# Minibinder variants against DNA-directed RNA polymerase II from Microsporidia

Target sequence: MASTRKVTMNYVGNTRNTIELRIEDETHTLGNLLSEELLEDKRCLFSAYRVEHPADTHVFLRLTADRDCQVRDLLLETLKRVEEETTSLMNQLKGF

Starting binder sequence: SKMGMLQRLKNLLVALNFVKLLHSSFPGDKDIAKTLKVREAQEKELTALVKEKTPIYIKRLNQ

Computed backbone of the complex, before any changes:
């Protein structure tokens, strides 16, 4: 079994707008953050994460985008907002 | 609080580490590669910032 960090992506059902990600070496912190950030975008119709077993070191994230929006674009825009929030908090920390 | 801010930054950088994994899975994607460059810059800056601020947070933990 490989322990290399890895994201795998699978389409769910027969559509191109629902995917499930399996994300190695991550748990509730990443799952909760990404699922909540995804739902901030109106184009995100569904987002949830799960951890199948407490001893697991990976998390599953499922998301569904509006049919006029590619799932890839939704994910990338969400990561941009996380990037911006990180910058904002780093700036606050500098004010110490 | 200052402790809450560092923990939140740590959590956010977990999300940004995810970008490295995306890039290795989709290496030809230009948008992912661009995001990775920003992530690497953020990680470098955070590392320096934590090193600078660590004595302050150690002092706070002793309350």
């Amino acid at each position: 079994m490989a322990s290399t960090r890895k994201v795998t992506m699978n389409y769910v059902g027969n559509t191109r707008n629902t995917i499930e990600l399996r994300i190695e070496d991550e748990t509730h912190t990443l799952g909760n953050l990404l699922s909540e950030e995804l739902l901030e975008d109106k184009r995100c119709l569904f987002s949830a994460y799960r951890v199948e077993h407490p001893a697991d070191t990976h998390v599953f994230l499922r998301l569904t985008a509006d049919r006029d929006c590619q799932v890839r674009d939704l994910l990338l825009e969400t990561l941009k907002r996380v990037e911006e929030e990180t910058t904002s908090l780093m700036n606050q920390l500098k004010g110490f | 609080s200052k402790m809450g801010m560092l923990q939140r930054l740590k959590n956010l950088l977990v999300a940004l580490n995810f970008v490295k994994l995306l890039h290795s899975s989709f290496p030809g994607d230009k948008d992912i590669a661009k995001t990775l460059k920003v992530r690497e810059a953020q990680e470098k800056e955070l590392t320096a910032l934590v090193k600078e601020k660590t004595p302050i947070y150690i002092k706070r933990l002793n309350q």

All structures and outcomes here are computed predictions, with no binding measured.

## Step 1: M to W at position 5, A to F at position 15

Are these changes bad news for binding?

Prediction: No, they are good news, and both enter the working design. In the binder's first helix, A15 only grazes the target, whereas F15 rests against target L33, L34, E37 and V82. Binder W5 keeps target L93 and trades Q92 and F96 for L89. Better filling of a largely hydrophobic patch may help, but neither change is tested alone.

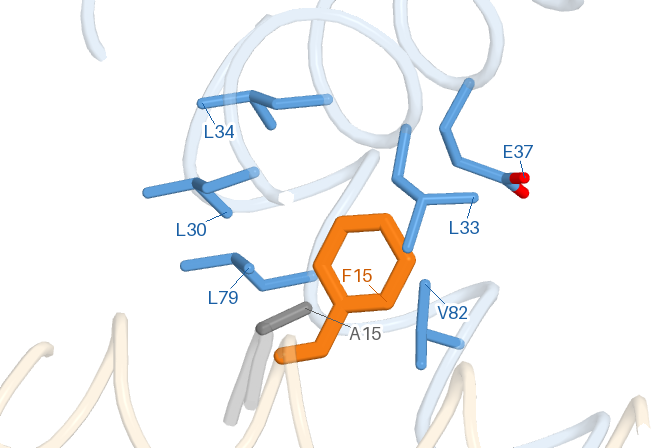
A to F at position 15, with the old side chain gray, the new one orange, and target residues including L33, L34, E37 and V82 blue. These views use one predicted model apiece and draw its polar contacts as dashes; the discussion ignores those that don't recur across predictions.

## Step 2: F to Y at position 18, L to S at position 46

What is the consequence for binding?

Prediction: Greatly reduced binding, so neither change stays. Binder F18 sits among target I23, L30, L34 and L79, while L46, in the binder's second helix, meets target L89 and M90. The variant cannot be placed reliably. Both changes bring hydroxyl groups to greasy surfaces, a plausible cost.

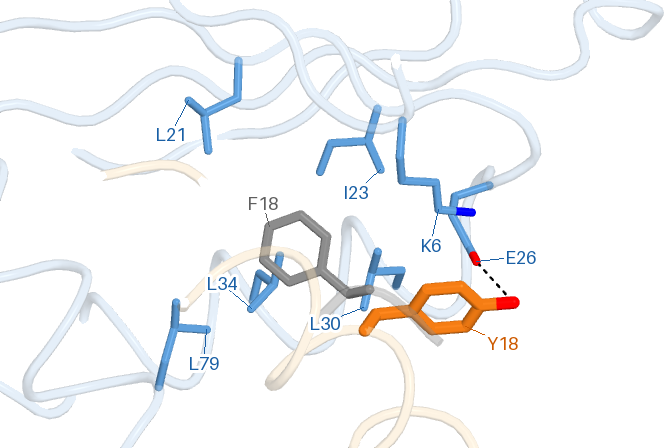
F to Y at position 18, near target I23, L30, L34 and L79.

## Step 3: L to E at position 22

How does this change affect binding?

Prediction: It erodes binding severely and is dropped. Binder L22, in the first helix, lies against target V7, while the E22 variant has no dependable bound arrangement. Burying a charge beside valine is probably unfavorable.

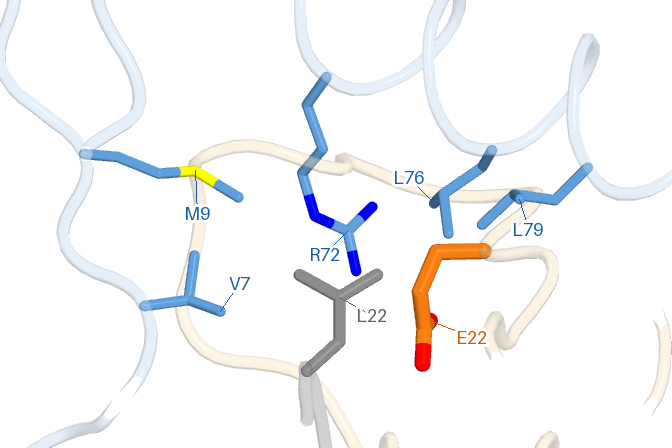
L to E at position 22, overlaid on the earlier design's pose near target V7, M9 and L76.

## Step 4: L to I at position 12, D to E at position 31

Will the binder engage the target more strongly?

Prediction: No, about as strongly, and the working design stands. Either isomer at binder position 12 touches target T86. In the second helix, binder E31 keeps target L76 but loses the salt bridge to R72, which suggests that this bridge is dispensable here.

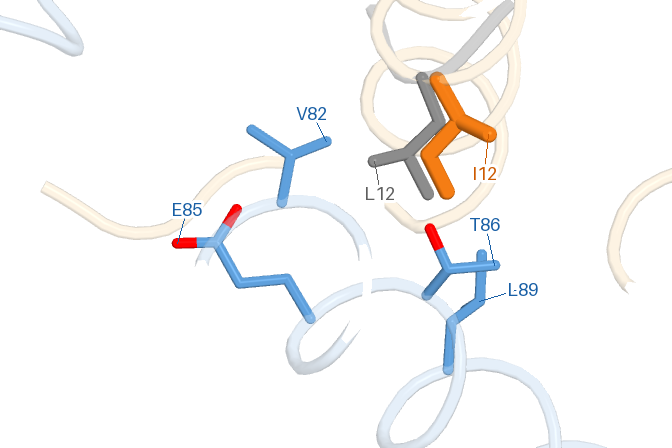
L to I at position 12, near target V82, E85, T86 and L89.

## Step 5: F to L at position 18, L to V at position 21

Is this pair bad news for binding?

Prediction: Yes, very bad news, and it is discarded. Binder F18 fills the patch around target I23, L30, L34 and L79, and binder L21 touches target K6. With both shortened, no trustworthy pose emerges. Lost hydrophobic volume is a likely cause.

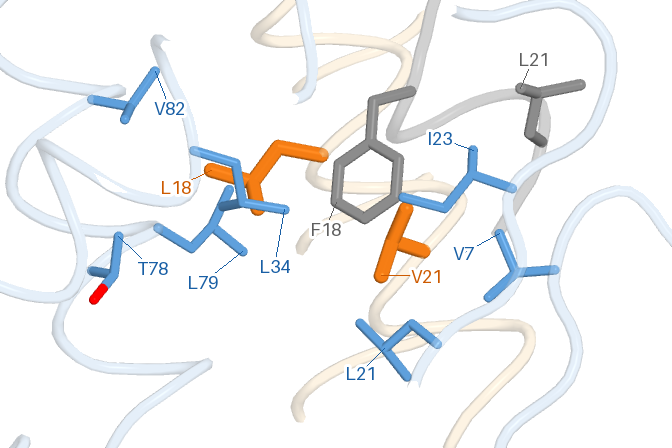
F to L at position 18 and L to V at position 21, near target V7, I23, L34 and L79.

## Step 6: E to D at position 45, L to F at position 49

What do these changes mean for binding?

Prediction: Reduced binding, so neither is kept. In the second helix, binder E45 touches target M90 and forms a salt bridge with K94. The shorter D45 loses the bridge and hardly reaches M90. Binder L49 contacts target M90, L93 and K94, but F49 retains only the first two. A looser hold on K94 may explain the decline.

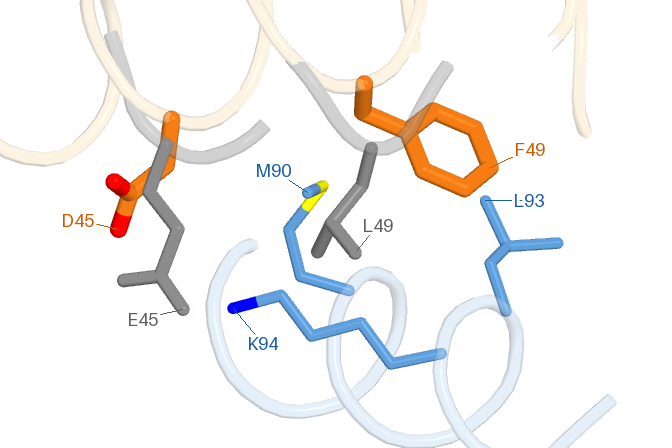
E to D at position 45 and L to F at position 49, near target M90, L93 and K94.

## Step 7: F to L at position 15, L to Y at position 49

How does binding respond?

Prediction: It erodes, and the working design stays. Binder L15 keeps target L33, L34 and V82 but loses E37. Binder Y49 gives up target M90 while hydrogen bonding to the backbone of L93, and binder K53 loses its bond to the target F96 backbone. The new bond apparently cannot offset these losses.

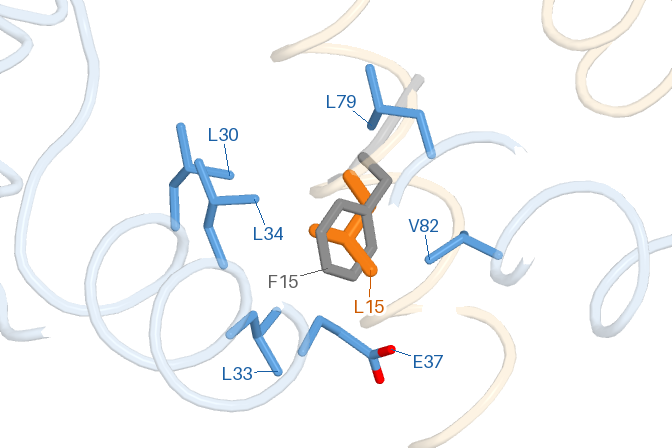
F to L at position 15, near target L33, L34, E37 and V82.

## Step 8: L to P at position 49

Will this change let the binder hold on more strongly?

Prediction: No, far less strongly, so L49 remains. That leucine nestles against target M90, L93 and K94, whereas the variant's placement is uncertain. Proline lacks a backbone hydrogen bond donor and probably disrupts the binder's second helix.

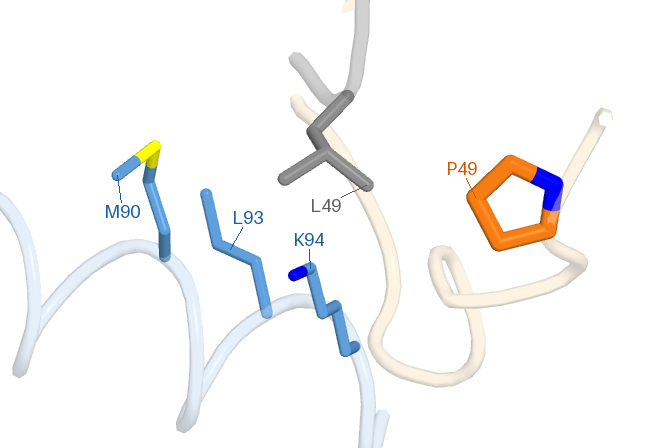
L to P at position 49, overlaid on the earlier design's pose near target M90, L93 and K94.

## Step 9: F to Y at position 26, R to Y at position 60

Are these tyrosines bad news for binding?

Prediction: Neither good nor bad, and they are not adopted. In the binder's loop, Y26 preserves contact with target V7 and M9, adds hydrogen bonds to their backbone and reaches R5. Binder R60 touches target F96, but Y60 finds no lasting partner. Gain and loss may cancel.

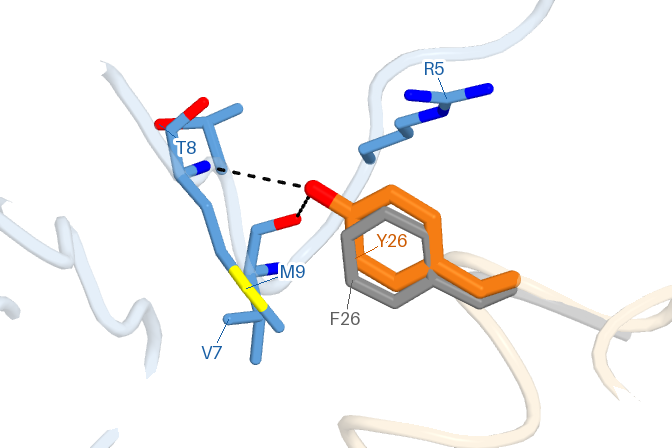
F to Y at position 26, near target R5, V7 and M9.

## Step 10: W to F at position 5, E to W at position 45

What is the binding consequence of this pair?

Prediction: Reduced binding, so both are set aside. Binder F5 touches target L89 and L93, as W5 does. Binder W45 lies against target M90 and K94 but cannot form the glutamate's salt bridge, and binder L49 loses target M90. The contacts point toward position 45, without isolating it.

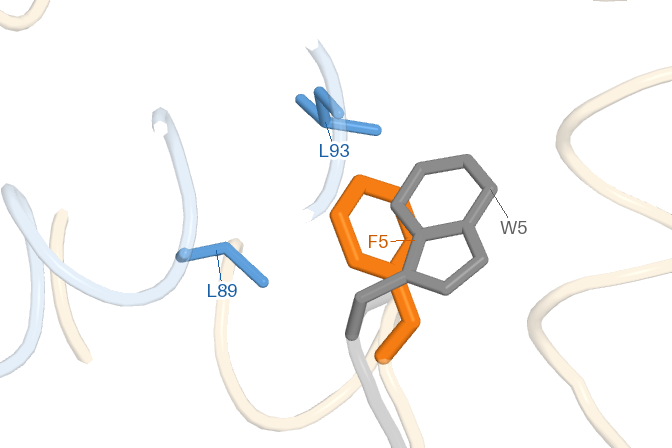
W to F at position 5, near target L89 and L93.

## Step 11: R to H at position 39

How does this change alter binding?

Prediction: It boosts binding greatly and joins the working design. In the second helix, binder R39 hydrogen bonds to target T86. H39 instead settles against target L79 and E83, hydrogen bonding to the latter. Elsewhere, binder W5 gains target F96, and binder R8 and K53 gain bonds to the target backbone. The compact, polar ring seems to suit this partly greasy, partly acidic surface.

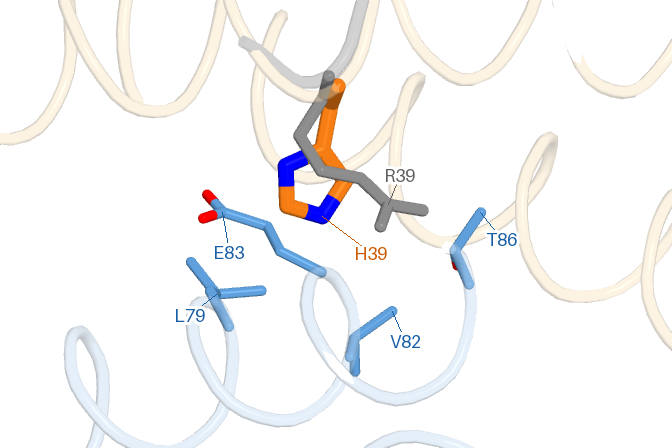
R to H at position 39, near target L79, E83 and T86.

## Step 12: D to L at position 31, L to Y at position 49

Will this pair make the binder engage more strongly?

Prediction: No, much less strongly, and neither carries forward. Binder L31 keeps target L76 but loses the R72 salt bridge, while binder Y49 again trades target M90 for a backbone bond to L93. Step 4 tolerates losing that bridge, so likelier causes are removing the negative charge near R72 altogether, the bulky tyrosine, or both.

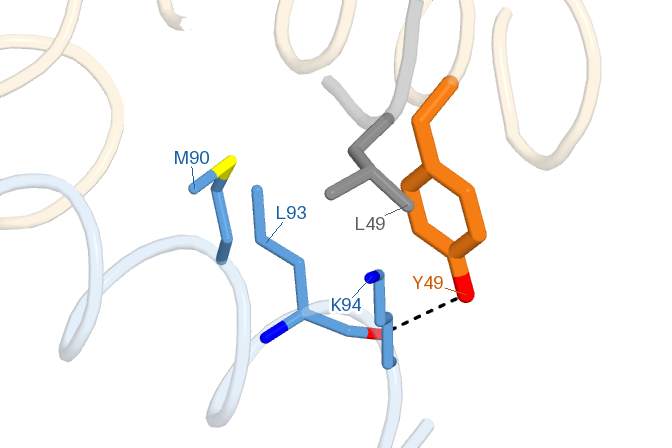
L to Y at position 49, near target M90, L93 and K94.

## Step 13: F to L at position 15, L to K at position 21

Is this combination bad news for binding?

Prediction: No, it makes little difference, and the working design stands. Binder L15 loses target L34 and E37. Binder K21 keeps target K6 and adds a salt bridge to E26 and backbone bonds to E24 and D25, although binder N17 loses its bond to E26. The polar gains may compensate for thinner packing.

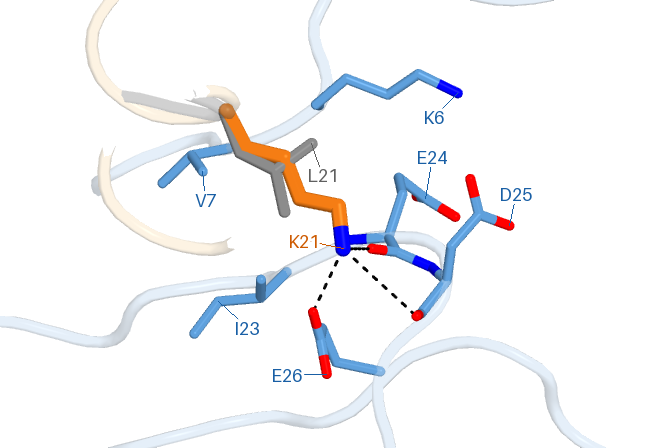
L to K at position 21, near target K6, E24, D25 and E26.

## Step 14: L to F at position 21, E to L at position 45

What follows for binding?

Prediction: Sharply reduced binding, so both are dropped. Binder F21 touches target K6, just as leucine does. Binder L45 forfeits the salt bridge to target K94 and only brushes M90, and several first-helix contacts rearrange. Losing E45 again accompanies a decline, though the contacts do not clearly explain its size.

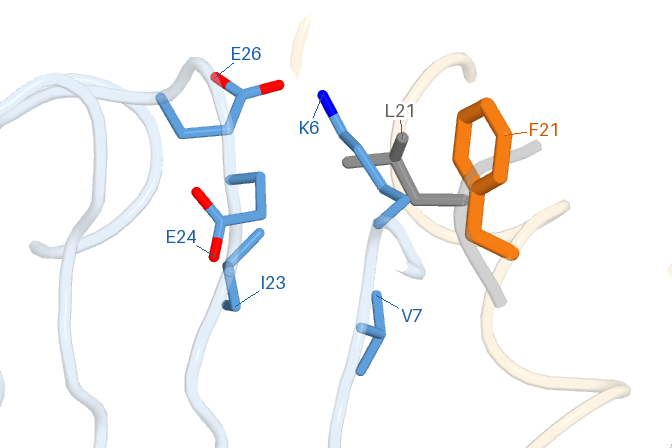
L to F at position 21, near target K6, V7 and E26.

## Step 15: K to F at position 2, L to F at position 12

What do these changes do to binding?

Prediction: They boost it, and both enter the working design. In the first helix, binder K2 has no stable partner, whereas F2 meets target F96. Binder L12 skims target V82 and T86, while F12 sits against T86. The aromatic pairing, the fuller packing or both could be responsible.

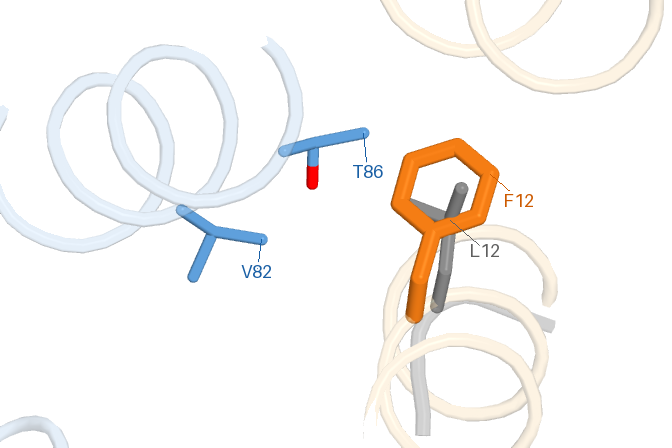
L to F at position 12, near target V82 and T86.

## Step 16: Q to R at position 42, E to G at position 45

Will the binder now engage the target more strongly?

Prediction: No, less strongly, so neither is kept. Binder R42 retains the glutamine's contacts with target E83, T86 and T87 and adds a hydrogen bond to T86, but loses M90. Binder G45 lacks the bridge to target K94, and binder H39 loses its bond to target E83. Glycine may also loosen the helix.

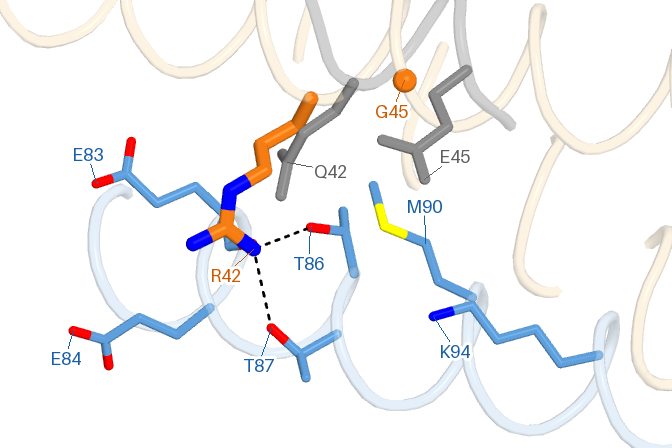
Q to R at position 42 and E to G at position 45, near target E83, T86, M90 and K94.

## The resulting design

The best design overall combines steps 1, 11 and 15, carrying F2, W5, F12, F15 and H39. It is predicted to bind far better than the start.

Final sequence: SFMGWLQRLKNFLVFLNFVKLLHSSFPGDKDIAKTLKVHEAQEKELTALVKEKTPIYIKRLNQ

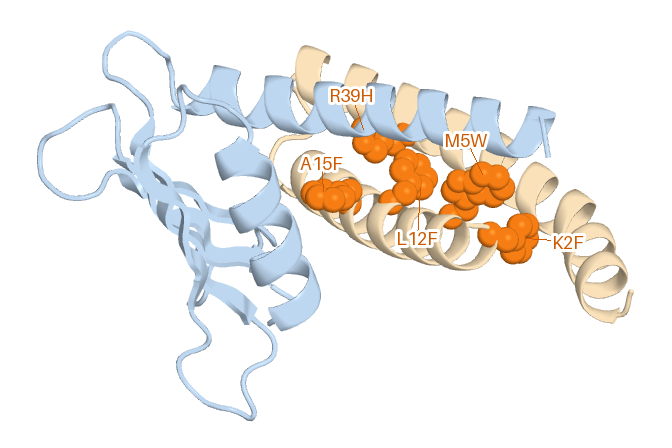
The whole final complex, with the target pale blue, the binder pale orange and side chains that differ from the start as orange spheres.

## What this target wants from a binder

Along the binder's first helix, the predictions favor large hydrophobic side chains: F2 and W5 near target F96, F12 against T86, F15 and F18 around L34, and L22 against V7. Of these, only position 22 is tested alone.

On the second helix, they favor histidine at position 39 beside target L79 and E83, glutamate at 45 reaching target K94, and leucine at 49 against target M90 and L93. Every variant replacing E45 or L49 fares worse, although most carry a second change.

The predictions argue against a negative charge at binder position 22 and proline at 49. Less certainly, because the changes come in pairs, they also disfavor aromatic rings at 49, leucine at 31, serine at 46, and tyrosine or leucine at 18. Extra hydrogen bonds alone do not guarantee better predicted binding.